# Substitutions in a nanobody against a Lachnospiraceae HPr protein

A methionine, with its long, flexible, nonpolar side chain, marks a helical surface of the target, an HPr family phosphocarrier protein from Lachnospiraceae. A nanobody (VHH) was modelled against this surface. All structures and effects described here came from computation, and none was measured in the laboratory.

Target sequence: MANKTITVKNALDTRQAALFVQTASKFKSDVKISINDKMVNAKSLMCIISLGLAEGIEATISAEGEDAEQAVNEVAAVIC

Starting nanobody: EVQLVESGGGLVQPGGSLRLSCTASGMSSDVYLIGWYRQAPGNQRELAATIDSDGSAYYADSVKGRFTISRDKNTVYLQMNSLKPEDTAVYYCHLLMLLSSGSFVDYWGQGTQVTVSS

Predicted starting complex, target first:
Amino acid sequence: MANKTITVKNALDTRQAALFVQTASKFKSDVKISINDKMVNAKSLMCIISLGLAEGIEATISAEGEDAEQAVNEVAAVIC
Amino acid sequence: EVQLVESGGGLVQPGGSLRLSCTASGMSSDVYLIGWYRQAPGNQRELAATIDSDGSAYYADSVKGRFTISRDKNTVYLQMNSLKPEDTAVYYCHLLMLLSSGSFVDYWGQGTQVTVSS
């Protein structure tokens, strides 16, 4: 289990949401992202789009699996 | 060269309907997402609806139940029912492609005006 909390640097448009999902999908771990206690699957494009990652919001990326630490670090880098 | 051809905008009374269409051509890769953003005067451009290659759709909360996005190959349609004055905006077709390099690139239509007024 790995966790990383970050502040969203720039609001994600659909292109950046797609990149986020593509990055998360590279890993075997289950990857999730949460905002205000709403947690969604980070590998689901429509979930990420509907979550509404806005500039300045705190988000927590979590992963569970054998590559979890790499997953949270790389996924976090897309949005901070 | 990628081209987006939009149609279907116009003036309509509250409660009315419009159907937008957007045809994408000239792509070297498959369409990843295609849909519509909208921008009302004085506001930022906002995603209204989009659809992926698998047919899964997203709708903004402000349009759920009233708008329906559908796709036939590289043409996407937005059926807008029960239109309200707050739906007044320029609607932009937006295409997102995944290139063979693994990079994403996006394209925007010229925009079509939708005006909902008595």
């Amino acid at each position: 289990m790995a966790n990383k909390t970050i502040t969203v640097k720039n609001a994600l448009d659909t292109r950046q949401a797609a990149l986020f999902v593509q990055t998360a999908s590279k890993f075997k771990s289950d990857v999730k992202i949460s905002i205000n206690d709403k947690m969604v699957n980070a590998k689901s494009l429509m979930c990420i789009i509907s979550l509404g990652l806005a500039e300045g919001i705190e988000a927590t990326i979590s992963a569970e699996g054998e590559d979890a630490e790499q997953a949270v670090n790389e996924v976090a880098a897309v949005i901070c | 060269e990628v081209q987006l051809v939009e149609s279907g905008g116009g003036l309509v009374q509250p409660g009315g309907s419009l159907r937008l269409s957007c045809t994408a051509s000239g792509m070297s890769s498959d369409v990843y997402l295609i849909g519509w953003y909208r921008q009302a005067p004085g506001n930022q451009r906002e995603l209204a609806a989009t659809i992926d290659s698998d047919g899964s759709a997203y709708y903004a909360d402000s349009v759920k139940g009233r708008f329906t996005i559908s796709r036939d190959k590289n043409t996407v349609y937005l059926q807008m029912n029960s239109l309200k004055p707050e739906d007044t905006a320029v609607y932009y077709c937006h295409l997102l492609m995944l290139l063979s390099s693994g990079s994403f690139v996006d394209y925007w239509g010229q925009g079509t005006q939708v005006t909902v007024s008595s």

The site comprised that methionine, M46, with target L45, I49 and S50, and a second helical stretch from target T14 to Q22. Numbering is sequential rather than by an antibody scheme. All substitutions were in the nanobody, and each mutant was compared with the parent sequence, the best design up to that point.

## 1. S28->T/A57->T/M97->L

A57 in CDR2 grazed target M46, while S28 in CDR1 and M97 in CDR3 had no lasting contact. The mutant ranked higher and became the parent sequence. T57 still only brushed M46, and T28 and L97 remained unengaged, so the contacts did not explain the gain.

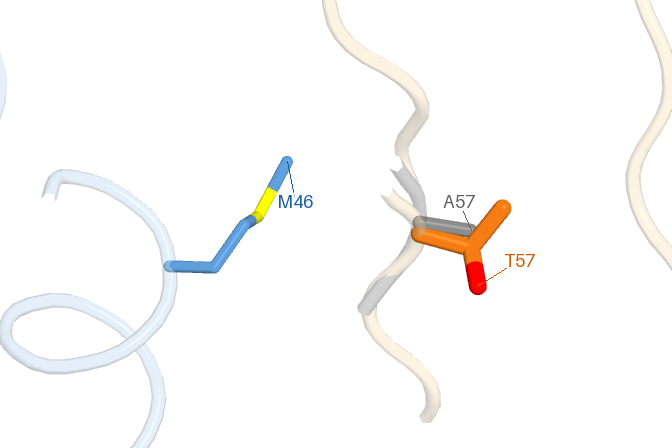
A57->T beside target M46, with the old side chain gray, the new one orange and target residues blue. Dashes in these pictures mark polar contacts in a single prediction; a bond that most other predictions lack is treated as absent in the text.

## 2. Y58->S/G102->K

Y58 in CDR2 lay against target I49 and S50, and the backbone of G102 in CDR3 hydrogen-bonded to target Q22. The pair was predicted to be strongly deleterious and was dropped. No reliable complex emerged; serine may have been too small to replace the ring, or lysine may have strained a loop shaped around glycine.

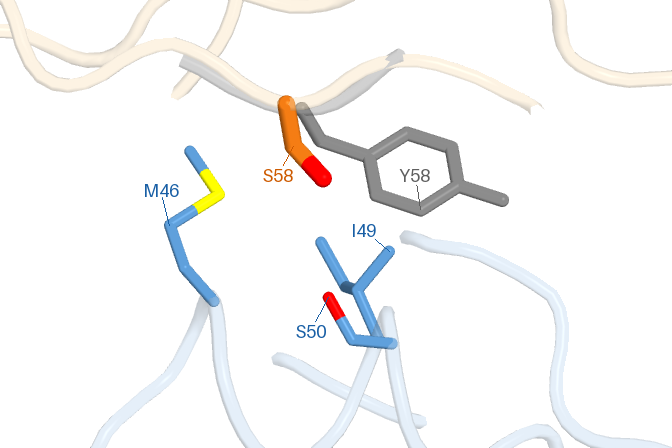
Y58->S overlaid on the parent complex, with target M46, I49 and S50.

## 3. L33->Q/T57->N

L33 in CDR1 contacted target T14 and L45, whereas T57 skimmed target M46. This mutant scored far below the parent sequence, which was retained. Its placement was uncertain, but a polar amide would plausibly be a poor partner for the nonpolar L45.

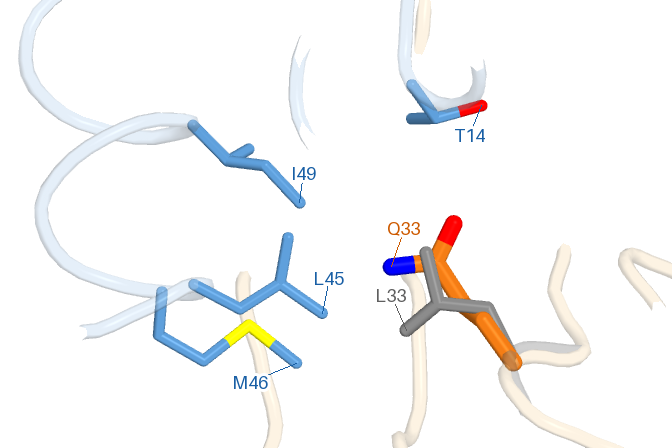
L33->Q overlaid on the parent complex, with target T14, L45, M46 and I49.

## 4. V31->T/L98->I

V31 in CDR1 had no persistent contact, and L98 in CDR3 only just reached target Q22. The mutant ranked lower and was set aside. It could not be positioned with confidence, and the sparse original contacts offered no explanation.

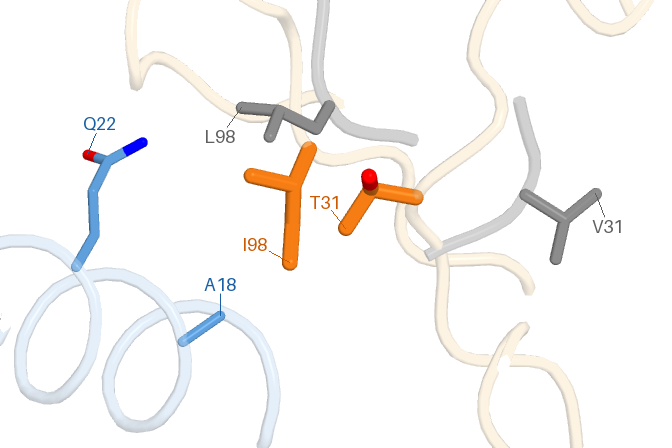
V31->T/L98->I overlaid on the parent complex, with target A18 and Q22.

## 5. G102->S/F104->G

G102 made its backbone hydrogen bond to target Q22, and F104, also in CDR3, covered target A18, L19 and Q22. By the model, the mutant was much less likely to bind, and it was rejected. No dependable structure resulted. Removing the ring probably uncovered the helix, although G102->S may have contributed.

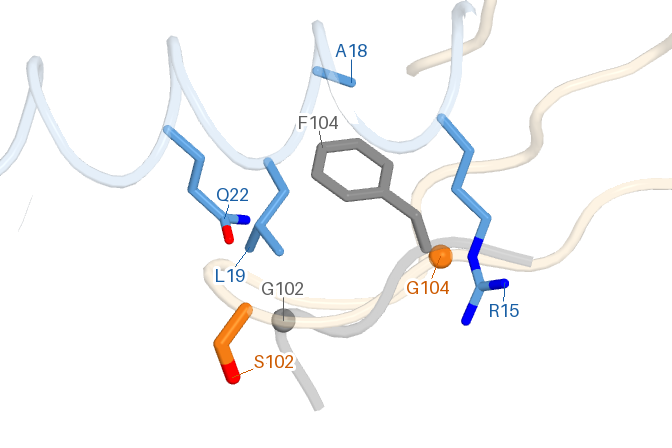
G102->S/F104->G overlaid on the parent complex, with target R15, A18, L19 and Q22.

## 6. T57->V/Y58->I/D106->W

Y58 rested on target I49 and S50, while T57 and the CDR3 residue D106 lightly touched target M46 and R15, respectively. The combination was predicted to destabilize the complex greatly and was discarded. The binding geometry was unresolved. Both the lost ring at 58 and the bulky replacement of an acid near arginine were possible causes.

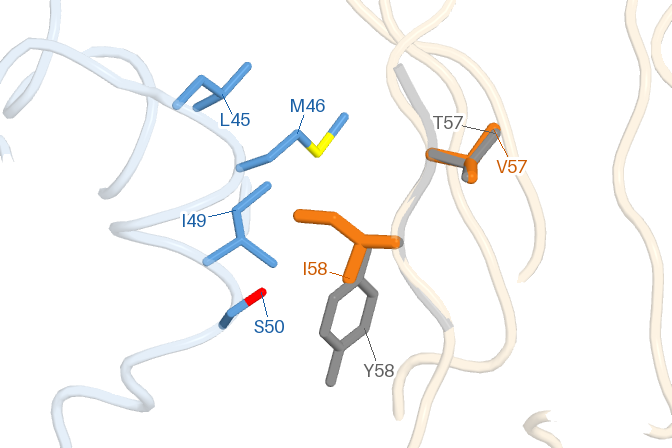
T57->V/Y58->I overlaid on the parent complex, with target L45, M46, I49 and S50.

## 7. S56->D/L96->Q

S56 in CDR2 adjoined target M46, and L96 in CDR3 leaned on target R15. The mutant ranked far lower, leaving the parent sequence unchanged. It had no well-defined orientation. Both substitutions added polarity at contact points, where shedding water may have been costly.

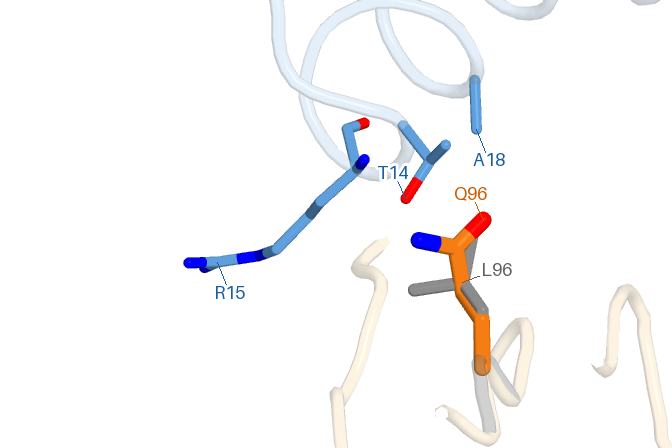
L96->Q overlaid on the parent complex, with target T14, R15 and A18.

## 8. S56->K/L96->F

The same residues, S56 beside target M46 and L96 against target R15, were changed to lysine and phenylalanine. This pair was predicted to be beneficial and was carried forward.

K56 kept the M46 contact, while F96 met target T14 and L45. Elsewhere, nanobody L33 and Y58 gained target M46, and nanobody L47 moved from target T14 to I49. Nanobody Y32 lost target A18, and nanobody Y37 lost a hydrogen bond to T14. The larger ring may have bridged the two helical stretches, but its effect was not separated from that of lysine.

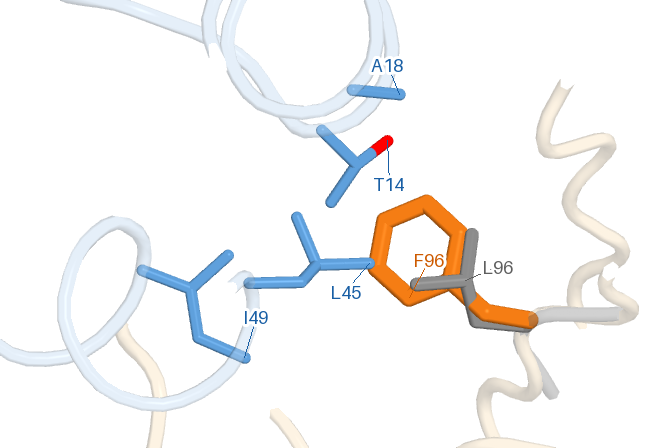
L96->F with the earlier nanobody overlaid on the new complex, showing target T14, A18, L45 and I49.

## 9. S103->A/F104->N

S103 in CDR3 made marginal contact with target Q22. F104 now spanned target A18, V21, Q22 and L45, and its backbone hydrogen-bonded to Q22. The substitutions were predicted to be highly deleterious and were not kept. No convincing arrangement was found, most likely because a small amide could not cover this largely nonpolar patch.

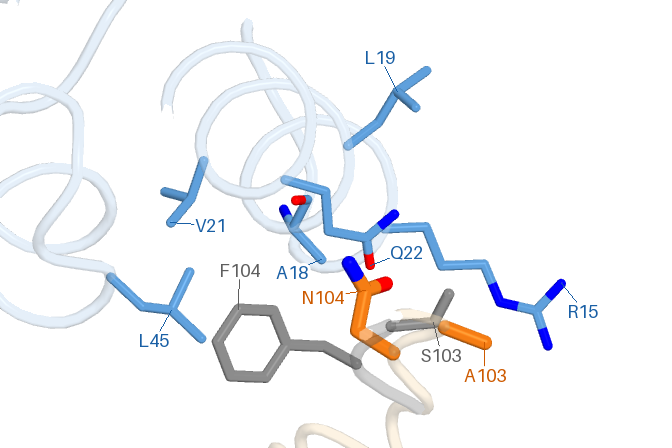
S103->A/F104->N overlaid on the parent complex, with target R15, A18, L19, V21, Q22 and L45.

## 10. D52->N/K56->N/F96->L

D52 and K56 in CDR2 both contacted target M46, and F96 lay on target T14 and L45. The mutant scored below the parent sequence and was dropped.

N52 retained M46, N56 only grazed it, and L96 returned to target R15. Several earlier shifts reversed: nanobody Y32 regained target A18 and nanobody Y37 its hydrogen bond to T14, while nanobody L33 and L47 lost target M46 and I49, respectively. This suggested that residue 96, perhaps together with 56, determined how the nanobody was seated.

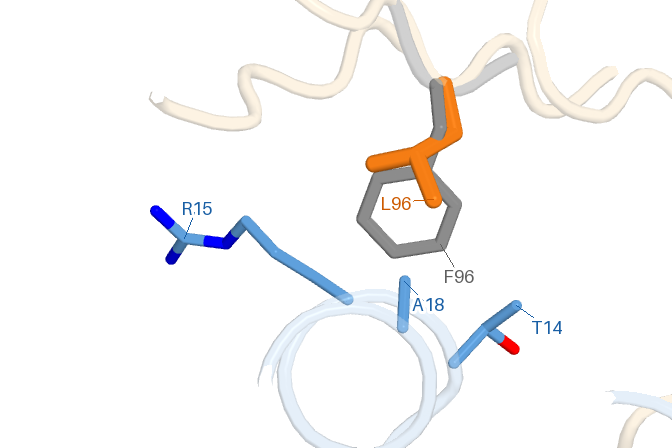
F96->L with the parent nanobody overlaid on the new complex, showing target T14, R15 and A18.

## 11. T50->K/F104->V/D106->L

Nanobody T50 in CDR2 touched target M46, and F104 covered the patch around target V21. D106 now formed a hydrogen bond to target T14 and a salt bridge with target R15. The mutant ranked far lower and was rejected. Without a trustworthy structure, a buried charge at 50, reduced coverage at 104 and lost polar bonds at 106 all remained plausible reasons.

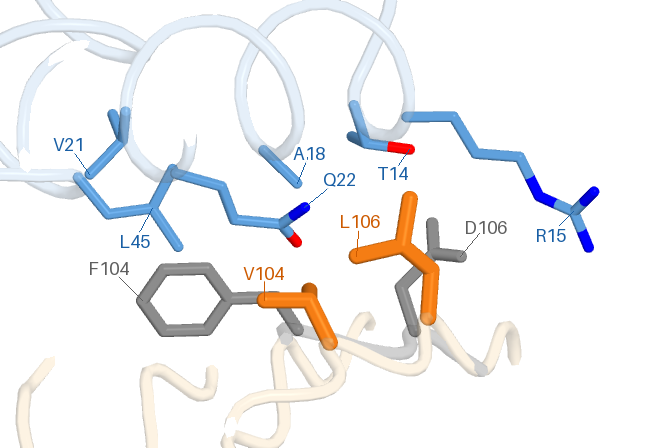
F104->V/D106->L overlaid on the parent complex, with target T14, R15, A18, V21, Q22 and L45.

## 12. L33->F/K56->E

L33 sat against target L45 and M46, and K56 also flanked M46. The model rated this mutant far less likely to bind, so the parent sequence stood. Its contacts could not be assigned. Phenylalanine may have crowded a space suited to leucine, or an acid at 56 may have been unfavorable, consistent with mutant 7.

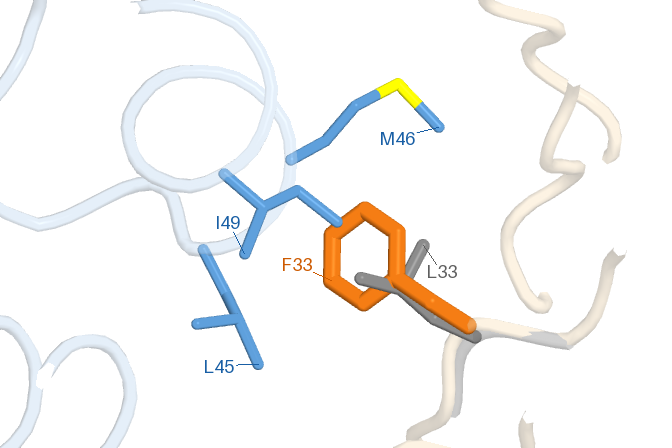
L33->F overlaid on the parent complex, with target L45, M46 and I49.

## 13. Y58->H/S103->T

Y58 contacted target M46 and S50, and S103 brushed target Q22. The pair was predicted to be neutral and was not adopted. H58 lost M46 but stayed against S50 and hydrogen-bonded to it, while T103 remained peripheral. The new bond may have offset the smaller ring.

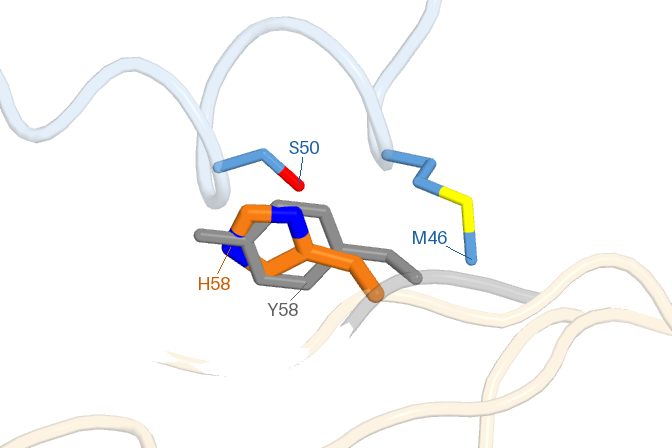
Y58->H beside target M46 and S50.

## 14. F96->L/F104->M/D106->A

F96 touched target T14 and L45, F104 covered the adjoining patch, and D106 bonded to target T14 and R15. Scoring far below the parent sequence, the mutant was discarded. No binding mode was established. Losing both rings and the salt bridge probably removed much of the CDR3 interface.

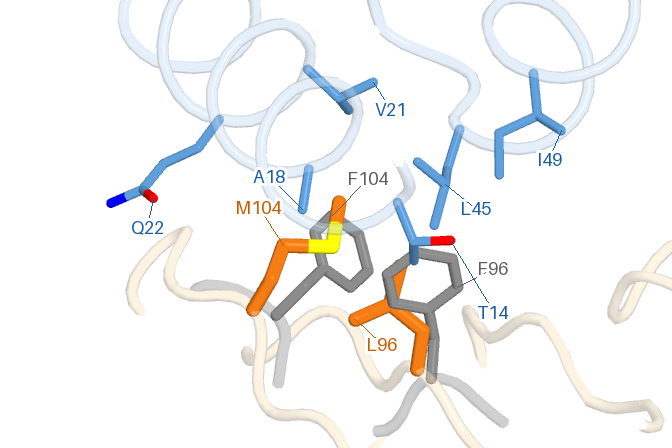
F96->L/F104->M with target T14, A18, V21, Q22, L45 and I49.

## 15. T50->V/F96->Y

Nanobody T50 adjoined target M46, and F96 rested on target T14 and L45. The substitutions were predicted to stabilize the complex, and both entered the parent sequence.

V50 reached target I49 as well as M46, as might be expected when a methyl replaces a hydroxyl beside nonpolar residues. Y96 preserved the ring contacts and added a hydrogen bond to the T14 backbone. Either change, or both, could have produced the gain.

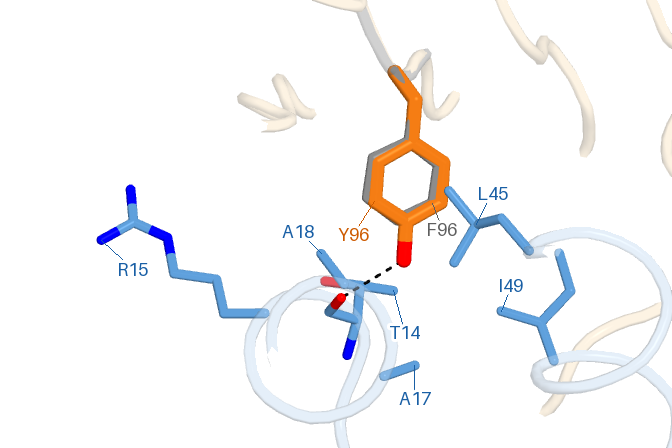
F96->Y with target T14, R15, A17, A18, L45 and I49.

## 16. F104->Y/D106->Q

F104 lay across target A18, V21, Q22 and L45, and D106 paired with target T14 and R15. The mutant was predicted to be severely deleterious and was not retained. It yielded no reliable placement. Neutral glutamine cannot form a salt bridge, and the added hydroxyl may have fitted the patch poorly, but neither effect was isolated.

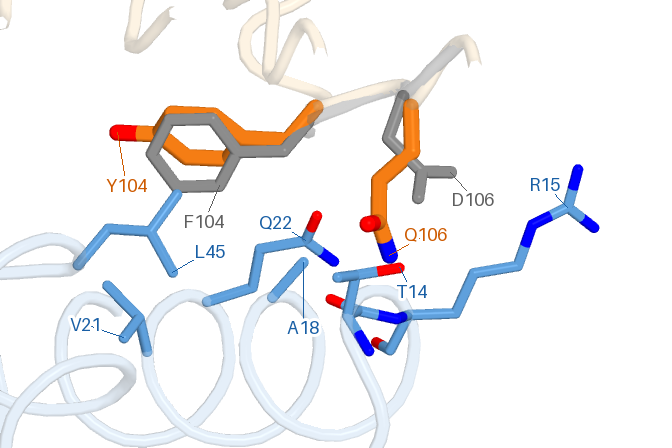
F104->Y/D106->Q overlaid on the parent complex, with target T14, R15, A18, V21, Q22 and L45.

## Final design and target preferences

Mutant 15 was the best design, carrying S28->T/T50->V/S56->K/A57->T/L96->Y/M97->L. It ranked far above the starting nanobody, and its interface was predicted with moderate confidence.

Final sequence: EVQLVESGGGLVQPGGSLRLSCTASGMTSDVYLIGWYRQAPGNQRELAAVIDSDGKTYYADSVKGRFTISRDKNTVYLQMNSLKPEDTAVYYCHLYLLLSSGSFVDYWGQGTQVTVSS

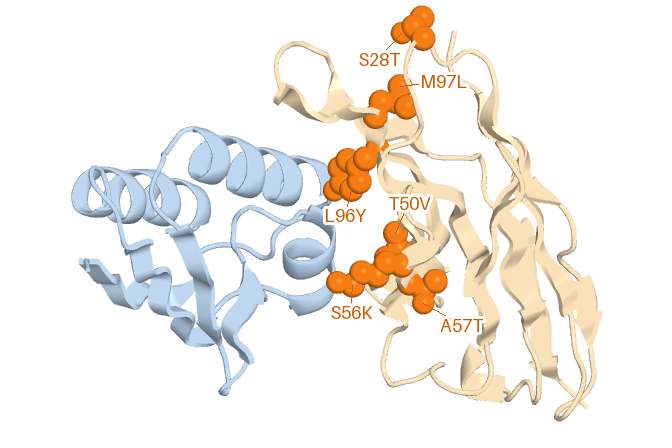
The final complex, with the target pale blue, the nanobody pale orange and side chains that differ from the start as orange spheres.

In CDR3, the predictions favored an aromatic ring at 96, particularly tyrosine, against target T14 and L45. They also favored phenylalanine at 104 over target A18, V21, Q22 and L45, and aspartate at 106 for target T14 and R15. Around target M46, they preferred aliphatic side chains at nanobody 33 and 50, lysine at 56, and a ring at 58 able to hydrogen-bond to target S50. Nanobody Y32, D52 and H94 and framework residues Y37, L47 and W108 completed the modelled interface.

The predictions disfavored mutants with glutamine or phenylalanine at 33, an acid at 56, a nonaromatic residue at 58 or 96, or any tested replacement of F104 or D106. Because every mutant combined substitutions, these preferences for individual positions remained inferences.